How does a small helical protein grip a surface that is oily in one spot and charged in the next? That is the problem posed by this site on apolipoprotein B mRNA editing enzyme catalytic subunit 3C from the leaf-nosed bats (Phyllostomidae), where aromatic and aliphatic side chains lie among arginines and polar loops. Every structure and every effect on binding described here comes from calculation, and none from experiment.

The target sequence: MEPWPSLHPKTYTTNFHNRLFAHGLNNTYLCFQVEKKKYNFPNPCYQGIFRNQPSYLQYIYRVEPLHAEQCFLSWFNDKYPSPHADYHVTWYMSWSPCSECAEEVVSFLGERENVSLSISASRLYKCDDQNQQEGLRLLEQAGAEVAMMSPEDFEYCWDNFVDNSGRSFTYWKGIRRNYYALVDKLKEILWG

The starting design, a minibinder of 64 residues: SLEEKRKQVHKMDEELEQSGIIFDPDGSEKLEKKFISILKRYPEDKDLSKAVEELIEVFEEYKN

In silico complex, binder last:
Amino acid sequence: MEPWPSLHPKTYTTNFHNRLFAHGLNNTYLCFQVEKKKYNFPNPCYQGIFRNQPSYLQYIYRVEPLHAEQCFLSWFNDKYPSPHADYHVTWYMSWSPCSECAEEVVSFLGERENVSLSISASRLYKCDDQNQQEGLRLLEQAGAEVAMMSPEDFEYCWDNFVDNSGRSFTYWKGIRRNYYALVDKLKEILWG
Amino acid sequence: SLEEKRKQVHKMDEELEQSGIIFDPDGSEKLEKKFISILKRYPEDKDLSKAVEELIEVFEEYKN
């Protein structure tokens, strides 16, 4: 599956809003950048967007629909099969990884020692569920950075992943207050 | 062929997503339920081509 080059502005603002109770947002969007670490010049090698596959596709292709993380891992392994270079991968996600995807990412990082990963999430998926919390801890133990998207990260993604027609990002009400609340919750999960 | 129709549905799904016609969760859920309802009427492989043709018709309605 090929990544998309950009998101529609309404899709971005609806799905990346960091409100603390985001019922009904069932899709996960993953904006990624793959950068070579060589020569200490951070030139993006590639960027794009994955979304979870819709559930109706299983009836058409008779395979389980992939999560956004799984789409990335499959694509990355196909596109970058060689360990010749060291890569840094950045994920900006509308939901943090579920426990199953967290385990798959941990396995991936263990197999691909040439890859480092930073994950910045807009919201925490089922943040009170013990299995989901453990998934986030396993990601950090495997060497991935796990963080919440700051207001500056939301603006960065608007500028770099959204078909914005040259319009500047408009900070939504509560963006920074929600960020602080989510950071506190993530800190509790990872260290508390 | 069935493979060509599968590819057409995949392409139309991507076009609908990138157009922003359905950007909200209520619209997305409604479309998904409609597609699943269609697919459930064709549980056998021999009828899958008909099911995909109906999905294509639904996509065309949303594009207009």
């Amino acid at each position: 599956m090929e990544p998309w080059p950009s998101l529609h502005p309404k899709t971005y603002t609806t799905n990346f809003h960091n409100r603390l109770f985001a019922h009904g947002l069932n899709n996960t969007y993953l904006c990624f950048q793959v950068e070579k670490k060589k020569y200490n010049f951070p030139n993006p090698c590639y960027q794009g967007i994955f979304r979870n596959q819709p559930s109706y596709l299983q009836y058409i292709y008779r395979v389980e629909p992939l999560h956004a993380e799984q789409c990335f891992l499959s694509w990355f392994n196909d596109k970058y099969p060689s360990p010749h270079a060291d890569y840094h991968v950045t994920w900006y996600m509308s939901w943090s990884p579920c426990s199953e995807c967290a385990e798959e990412v941990v396995s991936f990082l263990g197999e691909r020692e040439n890859v480092s990963l930073s994950i910045s999430a807009s919201r925490l998926y089922k943040c009170d569920d013990q299995n989901q919390q453990e998934g986030l801890r396993l990601l950090e133990q495997a060497g991935a950075e796990v963080a919440m998207m700051s207001p500056e990260d939301f603006e960065y993604c608007w500028d770099n992943f959204v078909d914005n027609s040259g319009r500047s990002f408009t900070y939504w009400k509560g963006i920074r207050r929600n960020y602080y609340a989510l950071v506190d919750k993530l800190k509790e999960i990872l260290w508390g | 062929s069935l493979e060509e129709k599968r590819k057409q549905v995949h392409k139309m799904d991507e076009e609908l997503e990138q157009s922003g016609i359905i950007f909200d969760p209520d619209g997305s859920e409604k479309l998904e339920k409609k597609f699943i309802s269609i697919l459930k009427r064709y549980p056998e492989d021999k009828d899958l081509s008909k099911a995909v043709e109906e999905l294509i018709e639904v996509f065309e309605e949303y594009k207009n």

The binder has three helices. Its Phe35, Ile36, Leu39, Leu48 and Leu55 cover a target helix bearing Tyr56, Tyr59 and Ile60. Its Asp13 and Glu17 pair with target Arg51, and its Asp45 with target Arg62. Each variant makes replacements in the incumbent, the best binder so far.

What does p.His10Leu do? Computed binding goes up, and this variant becomes the incumbent. Histidine, in the binder's first helix, only grazes target Met1 and Tyr61, whereas leucine settles against target Leu57 and Tyr61. A compact nonpolar side chain probably suits these neighbors better than a polar ring. Binder Glu3 also gains packing and a hydrogen bond with target Tyr61, while binder Arg6 stops packing against target Ile60.

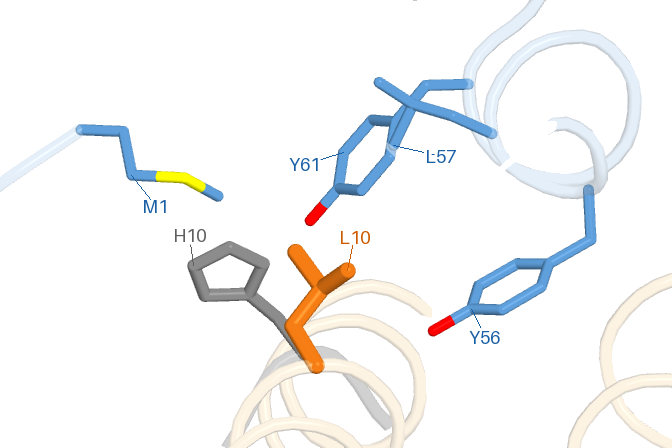
The p.His10Leu replacement, with the old side chain gray, the new one orange, and target Met1, Tyr56, Leu57 and Tyr61 blue. The close-ups each come from a single predicted structure, whose polar contacts are dashed; a bond that most other predictions lack is treated as absent in the text.

How does p.Leu10Phe + p.Ser19Asn fare? It falls far behind in the prediction. In the incumbent, Leu10 fits against target Leu57 and Tyr61, and Ser19 brushes target His8. The variant cannot be placed reliably, so its contacts are unknown. Phenylalanine may be too bulky, but the two replacements cannot be judged separately.

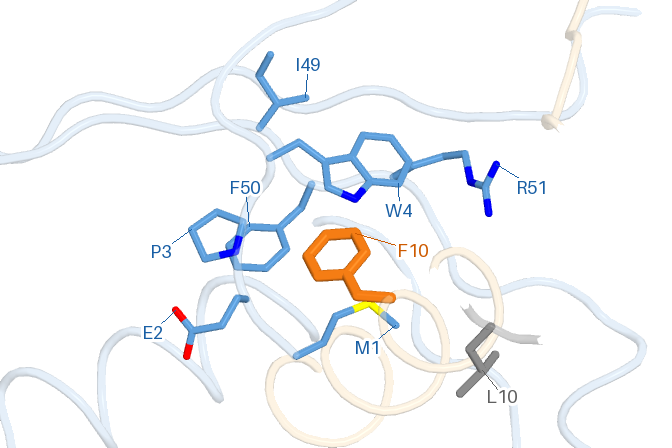
The p.Leu10Phe replacement overlaid on the incumbent's pose, with target residues including Met1, Trp4, Phe50 and Arg51.

What comes of shortening two acids with p.Glu17Asp + p.Glu44Asp? The calculation finds little difference, and the incumbent stays. Like the glutamate, Asp17 in the binder's first helix lies against target Trp4 and Tyr29, hydrogen bonds to Tyr29 and forms a salt bridge with Arg51. It adds a backbone hydrogen bond to target Thr11. In a binder loop, position 44 gives up a marginal contact with target Arg62.

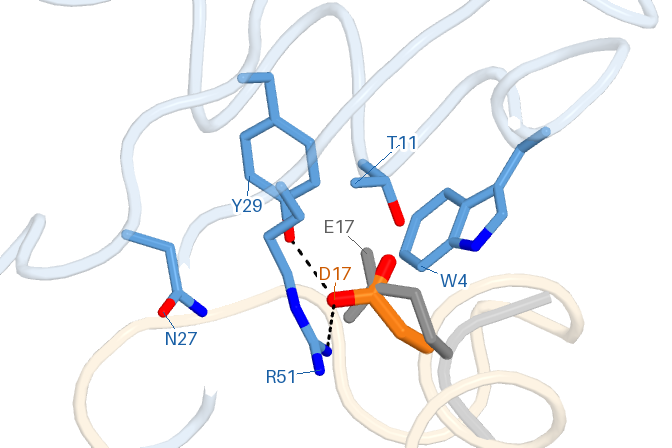
The p.Glu17Asp replacement among target Trp4, Thr11, Tyr29 and Arg51.

What about p.Ser28Ile, in the second helix? Computed binding drops sharply. The serine makes only glancing contact with target Asn27, and the variant yields no trustworthy complex. One plausible reading is that a branched, nonpolar side chain fits poorly beside this polar loop.

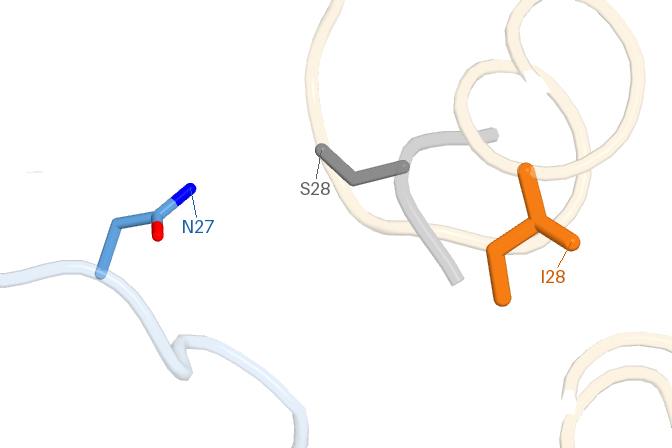
The p.Ser28Ile replacement beside target Asn27.

How does p.Glu17Asp behave alone? It comes out level in the prediction and is not kept. Aspartate again preserves the contacts with target Trp4, Tyr29 and Arg51 and adds the backbone hydrogen bond to target Thr11. Either length of acid seems able to reach these partners.

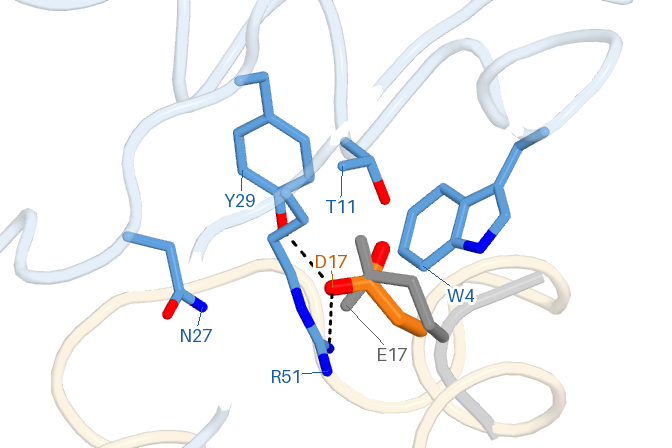
The single p.Glu17Asp replacement with target Trp4, Thr11, Tyr29 and Arg51.

What happens with p.Glu17Leu + p.Gln18Leu? The pair is disfavored by the calculation. Binder Leu17 rests against target Trp4 and Arg51, but has no salt bridge and loses the contacts with target Tyr29. Binder position 18 trades a hydrogen bond to the backbone of target Ser6 for packing against Trp4. Nonpolar contact apparently fails to repay what is lost, though either replacement could be responsible.

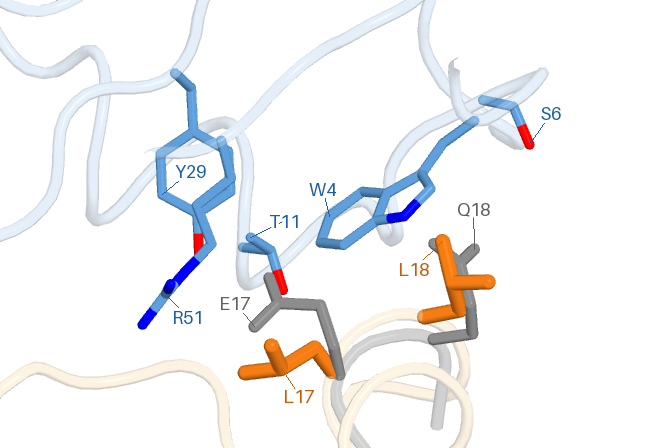
The p.Glu17Leu + p.Gln18Leu replacements with target Trp4, Ser6, Tyr29 and Arg51.

What is the effect of p.Arg6Ser + p.Pro25Trp? Computed binding goes down steeply. In the incumbent, Arg6 of the first helix hydrogen bonds to the backbone of target Ile60 and lies along Tyr61, while Pro25 of the second helix nestles against target Gly24 and Leu25. No dependable complex emerges for the variant. Serine may be too short, tryptophan too large, or both.

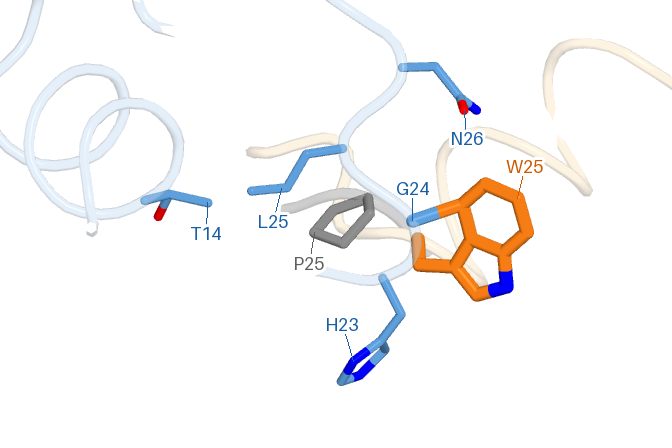
The p.Pro25Trp replacement near target Thr14, His23, Gly24, Leu25 and Asn26.

Where does p.Gln18Tyr land? It comes out behind in the prediction. Glutamine hydrogen bonds to the backbone of target Ser6, while tyrosine both hydrogen bonds to that serine and leans on it. Elsewhere, binder Asp13 loses its salt bridge with target Arg51. The larger ring may shift how the first helix sits, but the local contacts do not explain the decline.

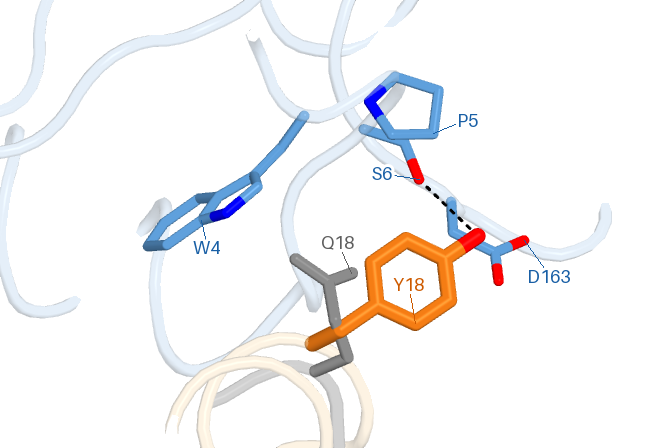
The p.Gln18Tyr replacement near target Trp4, Pro5, Ser6 and Asp163.

And p.Arg6Gln + p.Glu17Leu? The calculation strongly disfavors it. The replacements remove the arginine that reaches the backbone of target Ile60 and the acid that pairs with target Arg51. The variant's placement is too uncertain to read contacts from. Losing two polar attachments together may unseat the first helix, although each one's share is unknown.

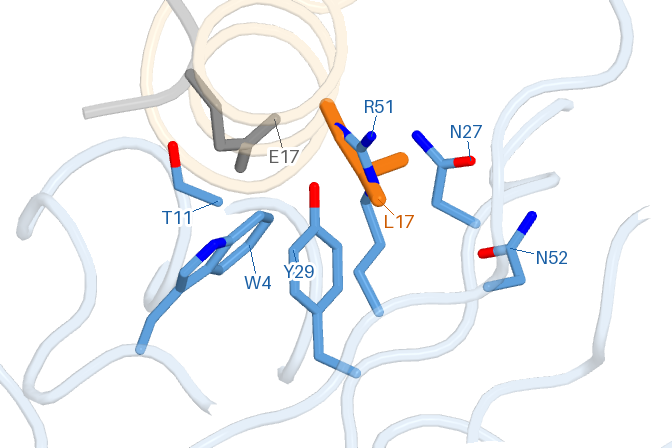
The p.Glu17Leu replacement overlaid on the incumbent's pose, with target Trp4, Thr11, Tyr29 and Arg51.

How does p.Arg6Leu + p.Glu32Arg compare? Computed binding goes down. Binder Leu6 lies against target Ile60 and Tyr61, but its side chain cannot donate arginine's hydrogen bond. In the second helix, Arg32 only skims target Ser55, to which the glutamate hydrogen bonds. Binder Glu3 also lets go of target Tyr61. The missing hydrogen bonds may explain the result, but neither replacement is isolated.

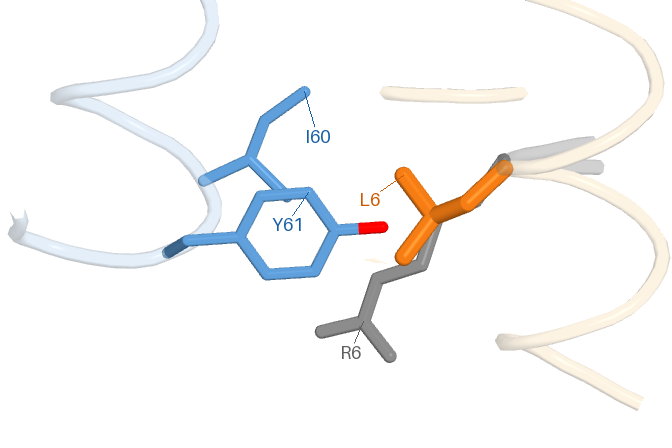
The p.Arg6Leu replacement beside target Ile60 and Tyr61.

What follows when p.Glu17Gln swaps an acid for an amide? The prediction hardly moves, and the incumbent remains. Glutamine stays against target Trp4 but loses the contacts with Tyr29 and Arg51. Binder Asp13 also loses its salt bridge with that arginine, while binder Glu32 gains one. The charge at position 17 thus seems dispensable, perhaps because another acid can take over.

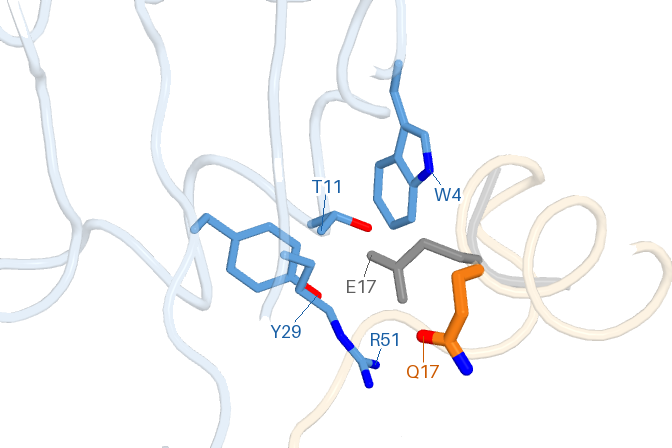
The p.Glu17Gln replacement with target Trp4, Thr11, Tyr29 and Arg51.

What does p.Phe23Tyr + p.Glu32Ser bring? Computed binding is essentially unchanged, so neither replacement is kept. Either ring at binder loop position 23 rests against target Lys10, and binder Ser32 hydrogen bonds to target Ser55 as the glutamate does. The preserved contacts probably account for the tie.

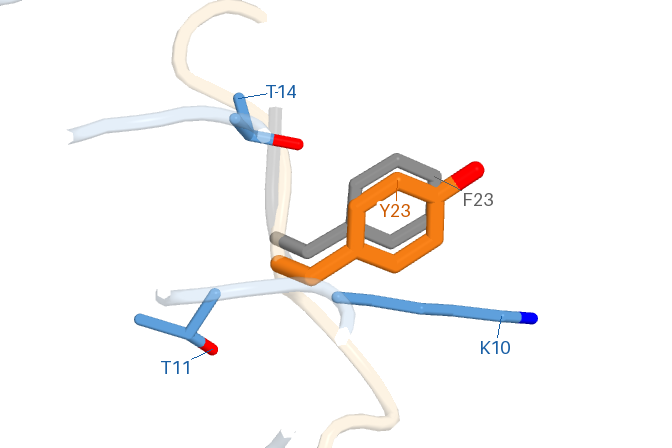
The p.Phe23Tyr replacement near target Lys10, Thr11 and Thr14.

How about p.Glu3Arg + p.Lys40Phe? It comes out far behind in the prediction. The incumbent's Glu3, early in the first helix, lies against target Tyr61 and hydrogen bonds to it, while Lys40 in the second helix leans on target Tyr59. The variant finds no convincing position on the target. The reversed charge or the rigid ring could be at fault.

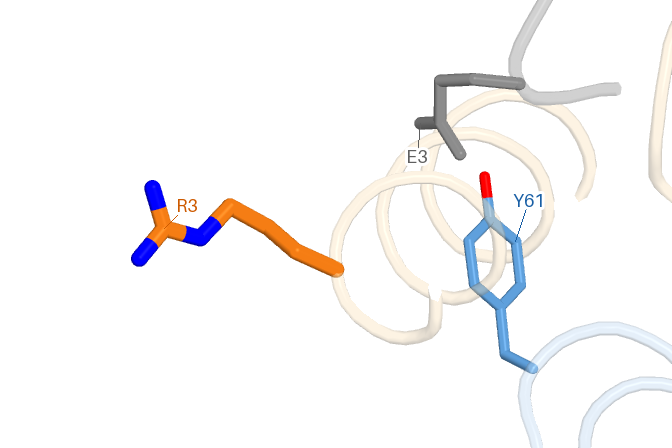
The p.Glu3Arg replacement overlaid on the incumbent's pose, beside target Tyr61.

Where does p.Pro25Ser + p.Glu32Asp stand? It is favored by the calculation and becomes the incumbent, with Leu10 retained. Binder Ser25 keeps proline's packing against target Gly24 and Leu25 and adds a hydrogen bond to the Gly24 backbone. The shorter Asp32 loses the hydrogen bond to target Ser55. Binder Phe23 gains packing against target Thr14 and a backbone hydrogen bond to Asn15. A small donor plausibly suits this target loop, though the gain belongs to the pair.

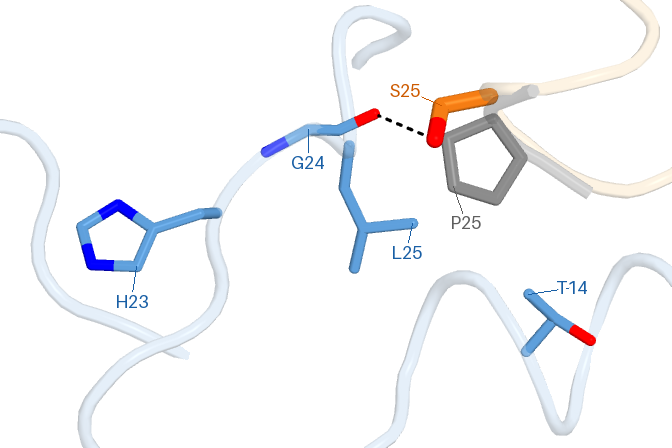
The p.Pro25Ser replacement near target Thr14, His23, Gly24 and Leu25.

What does p.Asp45Leu do in the third helix? Computed binding goes down by a wide margin. Aspartate forms a salt bridge with target Arg62, which leucine cannot make, and the variant gives no reliable complex. With only one replacement involved, the acid looks important, probably because of that charge pair.

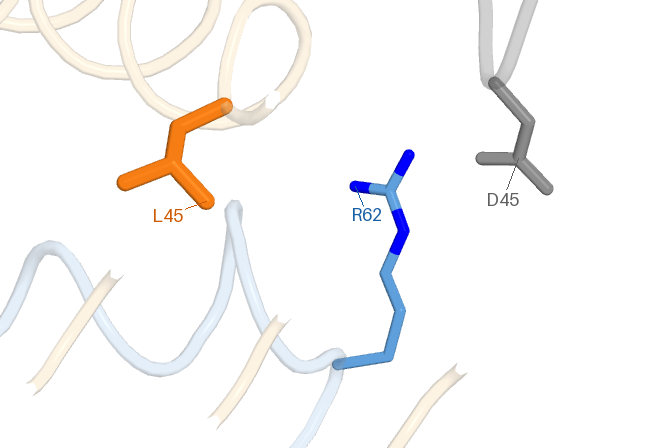
The p.Asp45Leu replacement overlaid on the incumbent's pose, beside target Arg62.

How does p.Lys7Arg fare in the first helix? It ties in the prediction and is set aside. Both side chains are positively charged and only graze target Tyr61, so the interface presumably changes little.

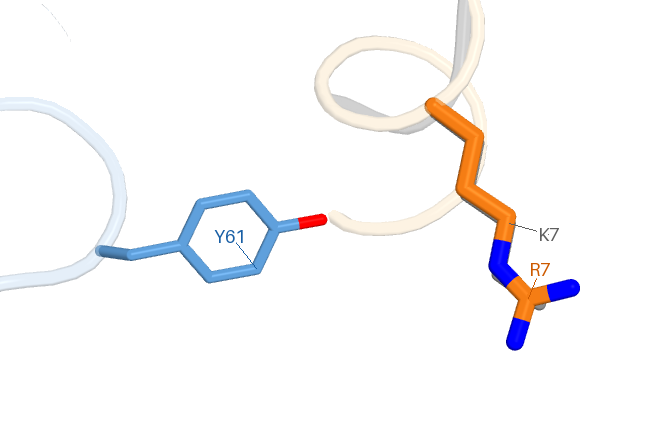
The p.Lys7Arg replacement near target Tyr61.

What comes of p.Asp13His + p.Phe59Tyr? It comes out far ahead in the prediction and takes over as the incumbent. In the first helix, Asp13's salt bridge with target Arg51 and hydrogen bond to Tyr56 disappear, while histidine keeps the packing against Tyr56 and extends it to target Pro54. Binder position 59, in the third helix, loses its faint contact with Tyr56. Elsewhere, binder Val9 gains contact with target Ile60, and binder Glu17 loses target Tyr29. The histidine ring may fit this surface better than an acid, but an indirect effect of the new tyrosine cannot be excluded.

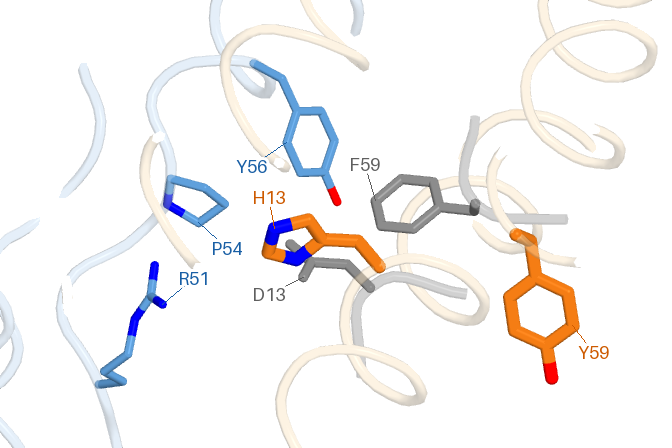
The p.Asp13His + p.Phe59Tyr replacements with target Arg51, Pro54 and Tyr56.

What happens with p.Ser19Gln, in the first helix? The calculation disfavors it. Serine and glutamine each merely brush target His8, and the variant even adds packing between binder Leu10 and target Tyr56, and between binder Glu14 and target Trp4. The contacts leave this decline unexplained.

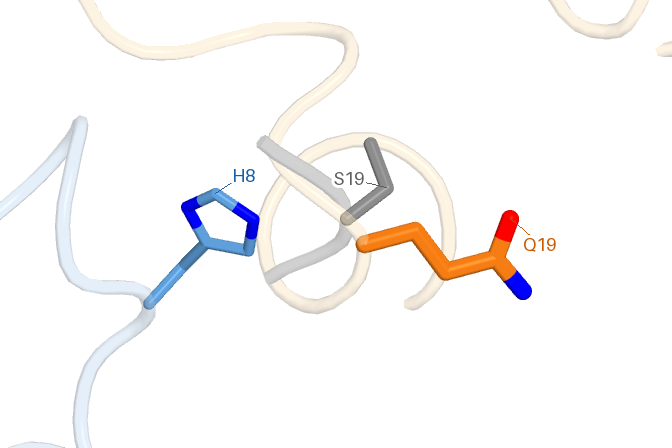
The p.Ser19Gln replacement beside target His8.

The best design overall carries p.His10Leu + p.Asp13His + p.Pro25Ser + p.Glu32Asp + p.Phe59Tyr. Its computed binding is far better than that of the starting design, and its interface is predicted with confidence.

Its sequence: SLEEKRKQVLKMHEELEQSGIIFDSDGSEKLDKKFISILKRYPEDKDLSKAVEELIEVYEEYKN

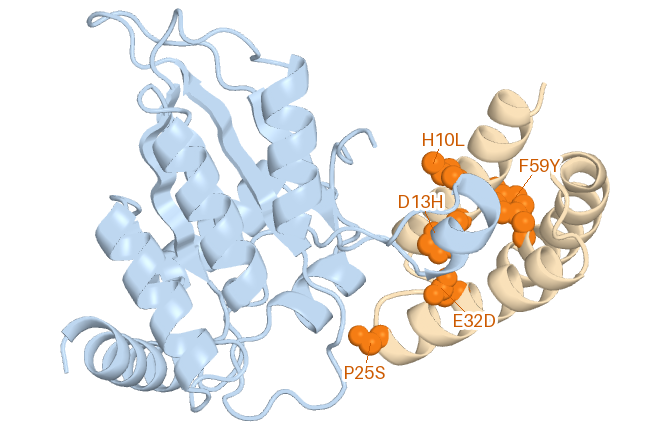
The whole final complex, with the target pale blue, the binder pale orange, and the side chains that differ from the start as orange spheres.

What does this target want from a binder? The predictions favor nonpolar cover for the target helix bearing Tyr56, Leu57, Tyr59, Ile60 and Tyr61, supplied by binder Val9, Leu10, Phe35, Ile36 and Leu39. Leucine at position 10 is the one gain traced to a single replacement. Histidine at binder position 13, against target Pro54 and Tyr56, is favored together with tyrosine at binder position 59.

Around that patch, the predictions favor polar attachments: an acid at binder position 45 for target Arg62 and, less certainly, Arg6 for the backbone of target Ile60 and Glu3 for target Tyr61. Small polar side chains at binder positions 25 and 28 hydrogen bond to the target loop from Gly24 to Asn27, and in the final model binder Asp32 reaches the backbone of target Ser55 and Tyr56. There is latitude at binder position 17, which accepts glutamate, aspartate or glutamine, and at 23, where phenylalanine or tyrosine covers target Lys10.

The predictions argue against leucine at binder position 45, isoleucine at 28, tyrosine at 18 and glutamine at 19. Larger rings at 10 or 25, leucine at 17 and the loss of Arg6 or Glu3 also deserve caution, though each is disfavored only as part of a pair.